Designing a minibinder for a Spiruromorpha Rho-GAP domain-containing protein

The target is a Rho-GAP domain-containing protein from Spiruromorpha, with the sequence MDKYLDGLRSMRLYRQANTLPTTSGPQQFTLENVASYTMELDIGDRRGFSTFTLRGVPVFLVDAFNFLRLNGLDASGIFRKEGNISRLKSFSMQTFFGSVVLPEDCTTHDVCSLIKRFFRELKIPLFAQMQRQLLDAASIYDGAQRIDKLLEVVRMLPTEHLATLTFLMRQLKYVGIICFLF

The starting minibinder is MFFSFSDNDEDAYLILFAYHFLMSLFVRQGDEERLKESHESFKEYVKKLGDDELLEEIDEIYKGFMKLFKQ

In silico complex, binder last:
């Protein structure tokens, strides 16, 4: 049983009280500029990890994965079907910025498509400018040195990027969706 | 797909995502050889952790990437 995802279900009640809204005015679509959580929250897993936190995680992503957990985790074809193209057209960037909630009539396929689009449209990708560094690290022949360098590179990510990555790590049962994010 | 969480530290999960990113990159680039090398490198790391359930799960992840690669 995945107690981690059950903890995410309960966190919907905290969202309104514990998030920062986006600033007004035009902004580039980046992880630093979207509405994000501001709180530290211990969700059910003590096995050698630091206290789990949503601090810096985009509100849109928490809502989207919570929707999948509650409404369609086992839906047939979730990874094989695209969402309705006209429904995707009806979403605005305000949804990604976290100022507008997911439409009530979203399907799980719509939400999966939005998650993929969220990451594709970031001005600065999730792994930021570290693609070359990750490639170089992966080419290191010595296994121990390779692992150390990969960790070094990942830990150099900007705060919001690392927070988002660790949140995605907790969504491991959606790995198939994640393969399209990069 | 379902990943069993072990008592291993946060580092294992950060490495998981780094390899996941690299595999997805190689699929987009059409680089089957580097995809296979990444899979073997990832398995080498996980074998040192001694987590047989994770080994089975990384093989399922690889199968998923191979299906995307051949589409």

Every structure and every effect on binding described here is computed by prediction rather than measured.

1. What do tyrosine in place of the binder's Phe2 and tryptophan in place of its Phe17 do to predicted binding? Nothing notable; it holds steady. Position 2, in the opening loop, loses its contact with target Lys173. In the first helix, Trp17 keeps target Leu165, Leu168, Met169 and Ile178, leaves Leu172, and reaches Leu126, Phe127, Leu181 and Phe182. This hydrophobic pocket seems to accept a larger ring, but neither mutation is kept.

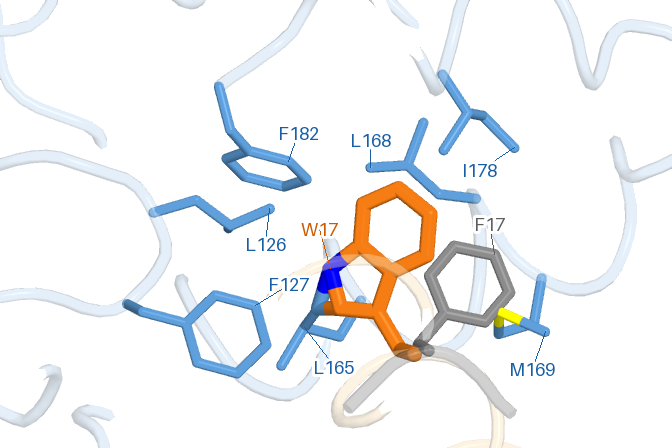
Tryptophan in place of Phe17, with the old side chain gray, the new one orange, and target residues including Phe127, Leu165 and Met169 blue. Dashes in these pictures mark polar contacts in a single prediction; the description keeps to bonds found in a majority of the models.

2. Does the design with tyrosine in place of binder Phe21 gain or lose affinity? Neither; predicted affinity is about the same. This first-helix ring still lies against target Phe127, Gln131 and Leu134. Its new hydroxyl allows a hydrogen bond to Gln131, but contact with Phe182 disappears, and the two effects may cancel. Phe21 stays.

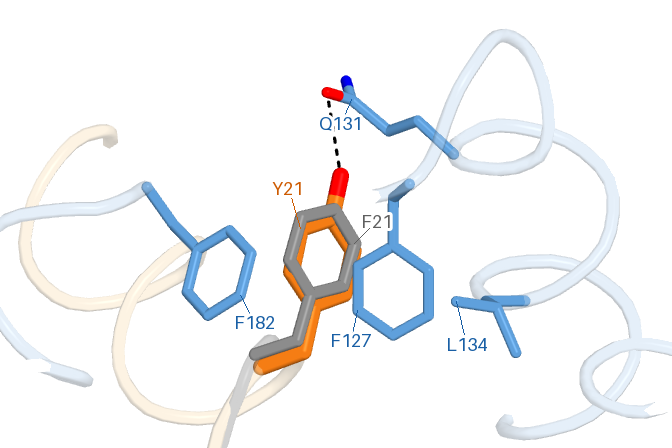
Tyrosine in place of Phe21, beside target Phe127, Gln131, Leu134 and Phe182.

3. True or false: would glutamate in place of binder Phe2 outperform the working design? False; the two are predicted to tie. The binder shifts, and Glu2 finds no lasting partner, not even the oppositely charged target Lys173. Tyrosine also gave up that contact without evident cost, so it probably matters little. Phe2 remains.

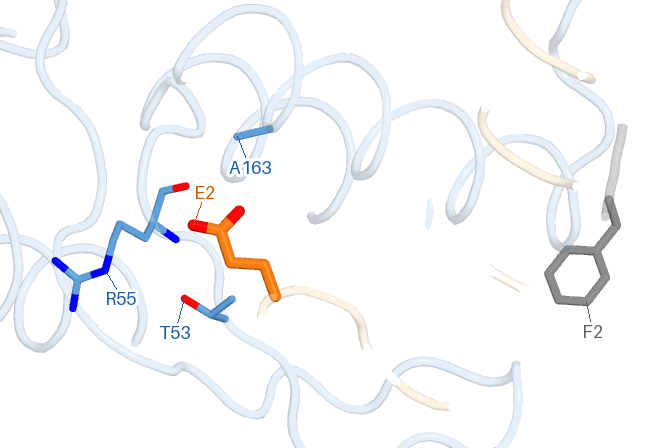
Glutamate in place of Phe2, with the old binder overlaid on the new pose and target Thr53, Arg55 and Ala163 drawn.

4. How does binding respond to phenylalanine in place of binder Arg28 and methionine in place of binder Leu68? It is predicted to weaken. Arg28, in the first helix, rests on target Phe182 and hydrogen-bonds to its backbone; phenylalanine cannot donate that bond and makes no lasting contact. Neither residue at position 68, in the third helix, engages the target. The binder also shifts. Losing arginine is the likelier cause, though the mutations are not tested separately. Both are dropped.

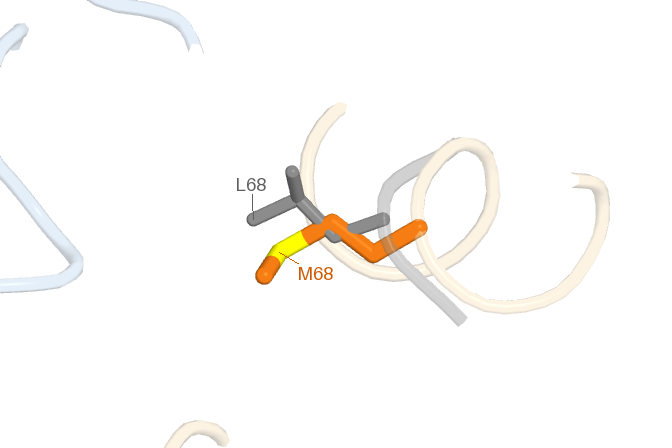
Methionine in place of Leu68, with the old binder overlaid on the new pose and no target residue near enough to draw.

5. With glutamate in place of binder Phe5, does affinity rise or fall? Neither, the prediction says. Phe5, in the opening loop, only grazes target Arg170. Glutamate could in principle pair with that arginine, but the binder shifts and no stable contact forms, perhaps because the loop is too mobile. The working design is unchanged.

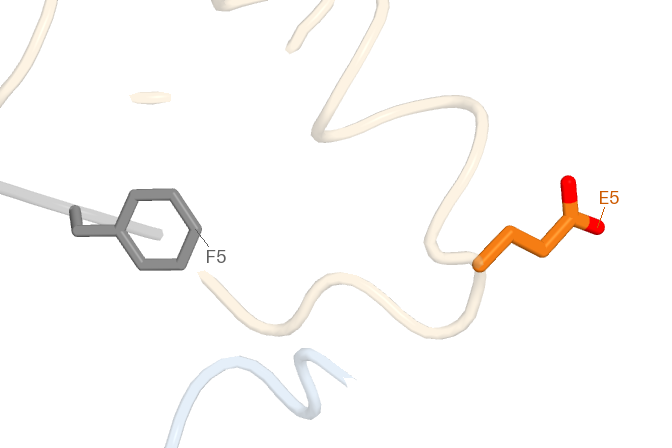
Glutamate in place of Phe5, with the old binder overlaid on the new pose and no target residue within drawing range.

6. Would leucine in place of binder Glu57, together with glutamate in place of binder Gly64, beat the working design? Yes, it is predicted to bind better. Neither third-helix position has a regular target contact beforehand. Afterward the binder shifts and Leu57 brushes target Leu172, while Glu64 has no partner. Such light contact hardly explains the gain. Leucine may suit the nonpolar surface, and replacing glycine may stabilize the helix, but neither mutation can be credited alone. Both enter the working design.

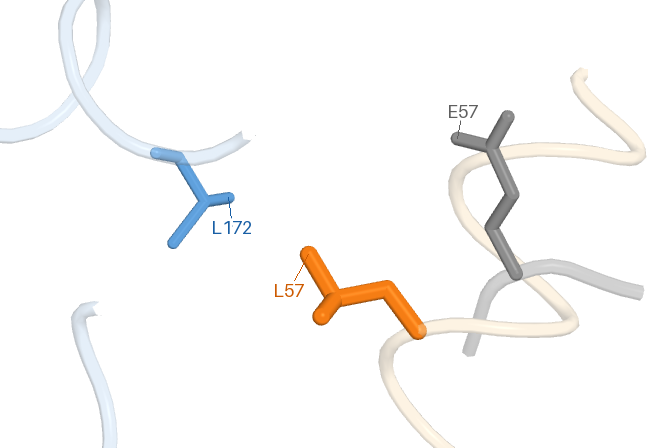
Leucine in place of Glu57, near target Leu172.

7. What do arginine in place of binder Phe17 and phenylalanine in place of binder Leu22 do to binding? They weaken predicted binding severely. In the working design, Phe17 sits among target Leu165, Leu168, Met169 and Leu181, and Leu22, farther along the first helix, lies against Leu134 and Leu135. The mutant cannot be placed reliably, so its contacts are unknown. Burying a charge in the hydrophobic pocket is a plausible cause, and crowding at position 22 could contribute. Neither mutation is kept.

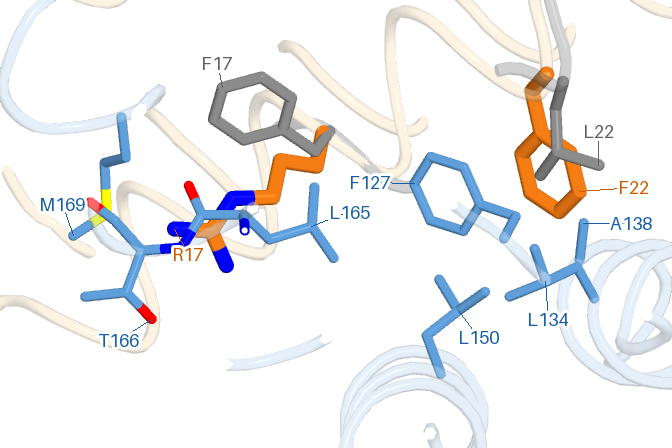
Arginine in place of Phe17 and phenylalanine in place of Leu22, overlaid on the earlier design's pose near target Phe127, Leu134, Leu165 and Met169.

8. Does glutamate in place of binder Asp9 gain or lose affinity? Neither; the computed affinity holds. This first-helix position keeps its charge and has no persistent target contact at either length. Elsewhere, binder Phe5 meets target Met169 and binder Ile61 meets target Cys179, without apparent benefit. Asp9 stays.

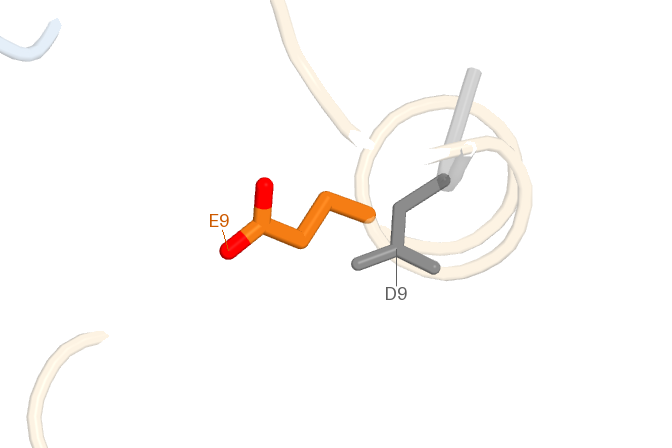
Glutamate in place of Asp9, with no target residue close enough to show.

9. True or false: would tyrosine in place of binder Leu16 outperform the working design? True, according to the prediction. Leu16, in the first helix, only skims target Leu172. Tyrosine settles against it and hydrogen-bonds to the backbone of target Ile178, so a ring with a polar tip seems to suit this spot, where nonpolar surface meets an available backbone. As the binder shifts, its His20 gains packing and a backbone hydrogen bond with target Phe180, and its Leu57 reaches target Ile177. Tyr16 joins the working design.

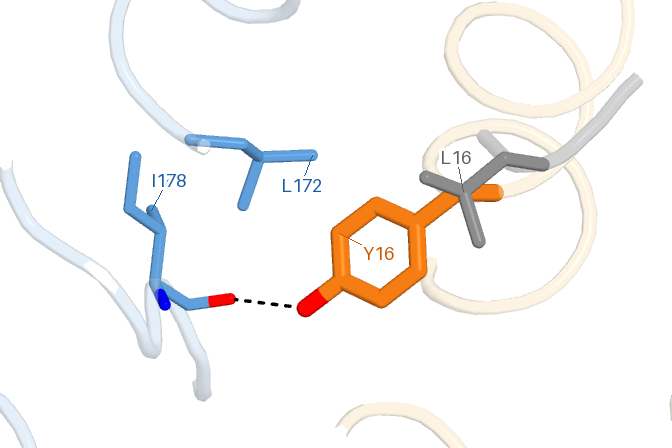
Tyrosine in place of Leu16, beside target Leu172 and Ile178.

10. What does glutamate in place of binder Ser41 do to binding? It weakens predicted binding. Ser41, in the second helix, hydrogen-bonds to target Arg146, and glutamate forms a salt bridge there instead. That looks attractive locally, but the binder shifts, and its Tyr16 and His20 lose their hydrogen bonds to the target backbone. The longer side chain may push the binder out of position, at a cost that new packing elsewhere does not repay. Ser41 is retained.

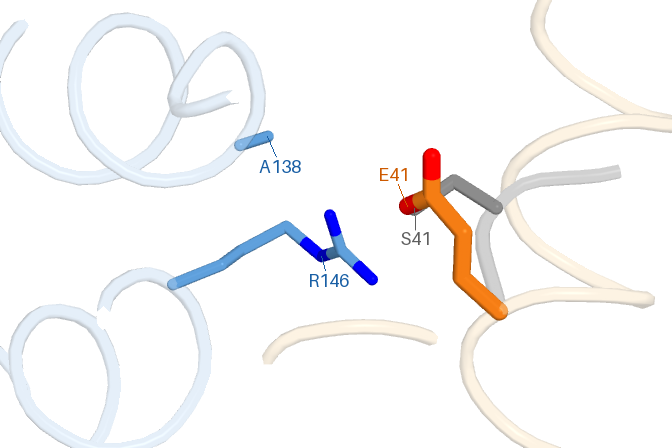
Glutamate in place of Ser41, near target Ala138 and Arg146.

11. With aspartate in place of binder Phe3, is affinity gained or lost? Neither; it is predicted to stay level. Neither side chain at this loop position holds on to the target. The binder moves and sheds some contacts, including the hydrogen bond from its Tyr19 to target Arg146, and the contacts do not explain why this costs nothing notable. Phe3 stays.

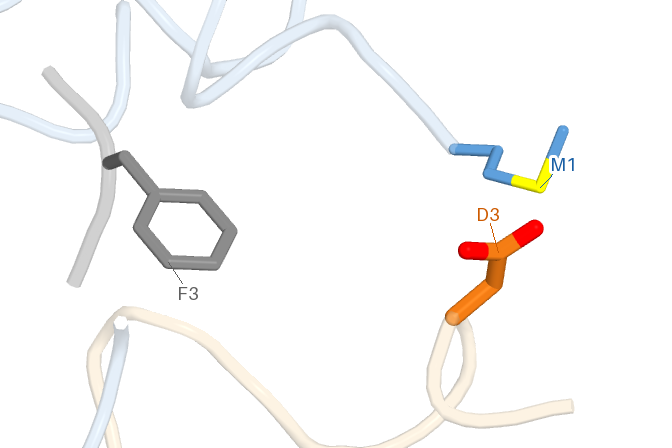
Aspartate in place of Phe3, with the old binder overlaid on the new pose and target Met1 drawn.

12. Would glutamate in place of binder Asp7, with asparagine in place of binder Asp11, outperform the working design? No, a tie is predicted. Both sit early in the first helix. Position 7 loses its salt bridge to target Arg47. Asn11 still touches target Leu151 and exchanges a salt bridge with Arg155 for a hydrogen bond. These charge pairs seem dispensable, perhaps because water competes for them. Both aspartates remain.

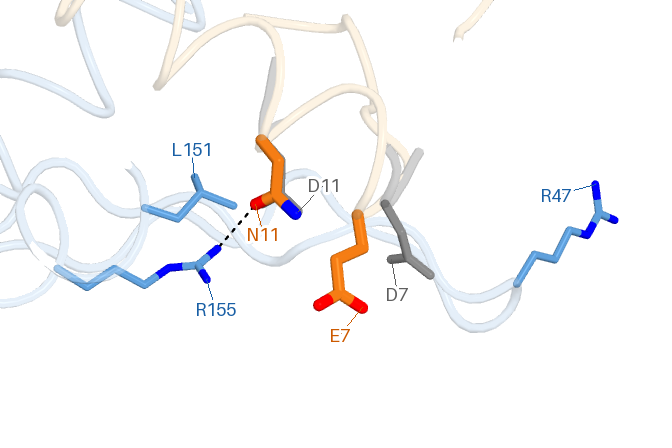
Asparagine in place of Asp11 and glutamate in place of Asp7, with target Arg47, Leu151 and Arg155.

13. How do isoleucine in place of binder Phe17 and lysine in place of binder Ser41 affect binding? They are predicted to weaken it. Ile17 keeps target Leu165 and picks up Phe127 and Met169, but loses Leu168, Leu172, Ile178 and Leu181, suggesting that it underfills the pocket. Lys41 replaces serine's hydrogen bond with a positive charge beside the positive target Arg146 and, like glutamate, may be too long. The binder shifts. Either mutation could be responsible, and both are discarded.

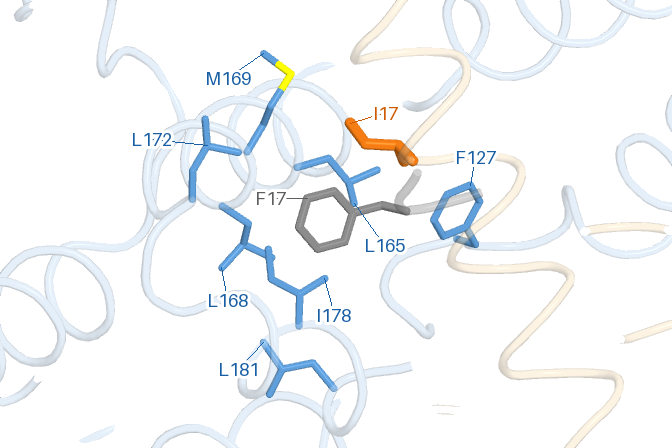
Isoleucine in place of Phe17, among target Phe127, Leu165, Leu168, Met169, Leu172, Ile178 and Leu181.

14. Does tyrosine in place of binder Leu57 gain or lose affinity? It loses predicted affinity. Tyr57 keeps leucine's contacts with target Leu172 and Ile177 and adds a hydrogen bond to the Ile178 backbone. However, binder Phe21 parts from target Phe182, and binder Phe65 from target Phe180. The bulkier ring may disturb packing along this target loop, whose Ile178 backbone already has a partner in binder Tyr16. Leu57 stays.

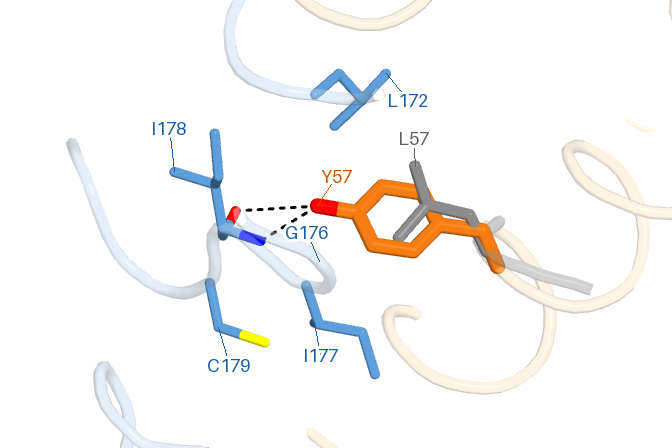
Tyrosine in place of Leu57, beside target Leu172 and the stretch from Gly176 to Cys179.

15. True or false: would leucine in place of binder Ile15 outperform the working design? True, it is predicted to. Leu15, in the first helix, keeps target Leu150 and Leu151 and adds Ile147. Leucine branches farther from the backbone and favors helices more, either of which may improve the fit. Binder Glu10 also gains a salt bridge with target Arg170, while binder Tyr19 loses its hydrogen bond to target Arg146. Leu15 is carried forward.

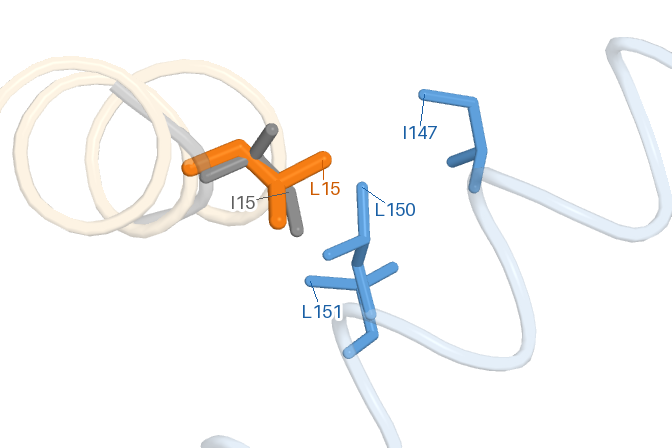
Leucine in place of Ile15, against target Ile147, Leu150 and Leu151.

The best design overall carries Leu15, Tyr16, Leu57 and Glu64. It is predicted to bind far better than the starting design, with a confidently modelled interface. Its sequence is MFFSFSDNDEDAYLLYFAYHFLMSLFVRQGDEERLKESHESFKEYVKKLGDDELLELIDEIYKEFMKLFKQ

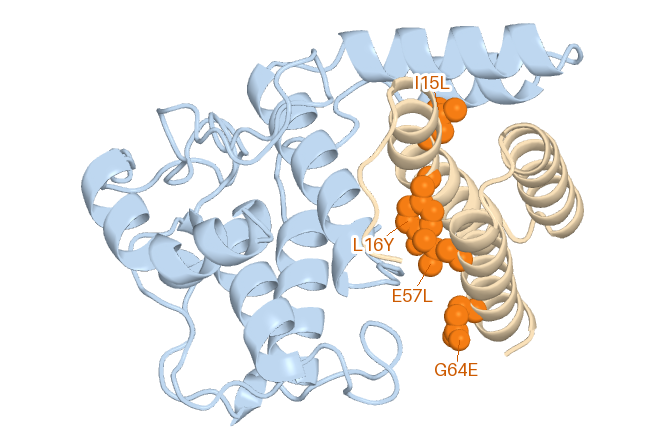
The final complex, with the target pale blue, the binder pale orange, and side chains that differ from the start as orange spheres.

The predictions favor a hydrophobic first helix spread across this target. Binder position 17 suits a large aromatic ring, in the pocket around target Leu165, Leu168 and Met169. Position 15 prefers leucine against target Ile147, Leu150 and Leu151, while binder Phe21, Leu22 and Leu25 cover the patch around target Gln131, Leu134 and Leu135.

Along the target loop from Ile177 to Phe182, the predictions favor packing combined with backbone hydrogen bonds, supplied by binder Tyr16, His20 and Arg28. The third helix supports this with leucine at position 57, and its Glu64 ends up against target Arg80 and Phe180. Facing target Arg146, a small serine at binder position 41 is preferred.

The predictions argue against long charged side chains at binder position 41, tyrosine at 57 and, less certainly, a charged or smaller residue at 17 or the loss of Arg28. Mutations in the binder's opening loop make little difference, and a new salt bridge or hydrogen bond seems worthwhile only when the surrounding interface holds together.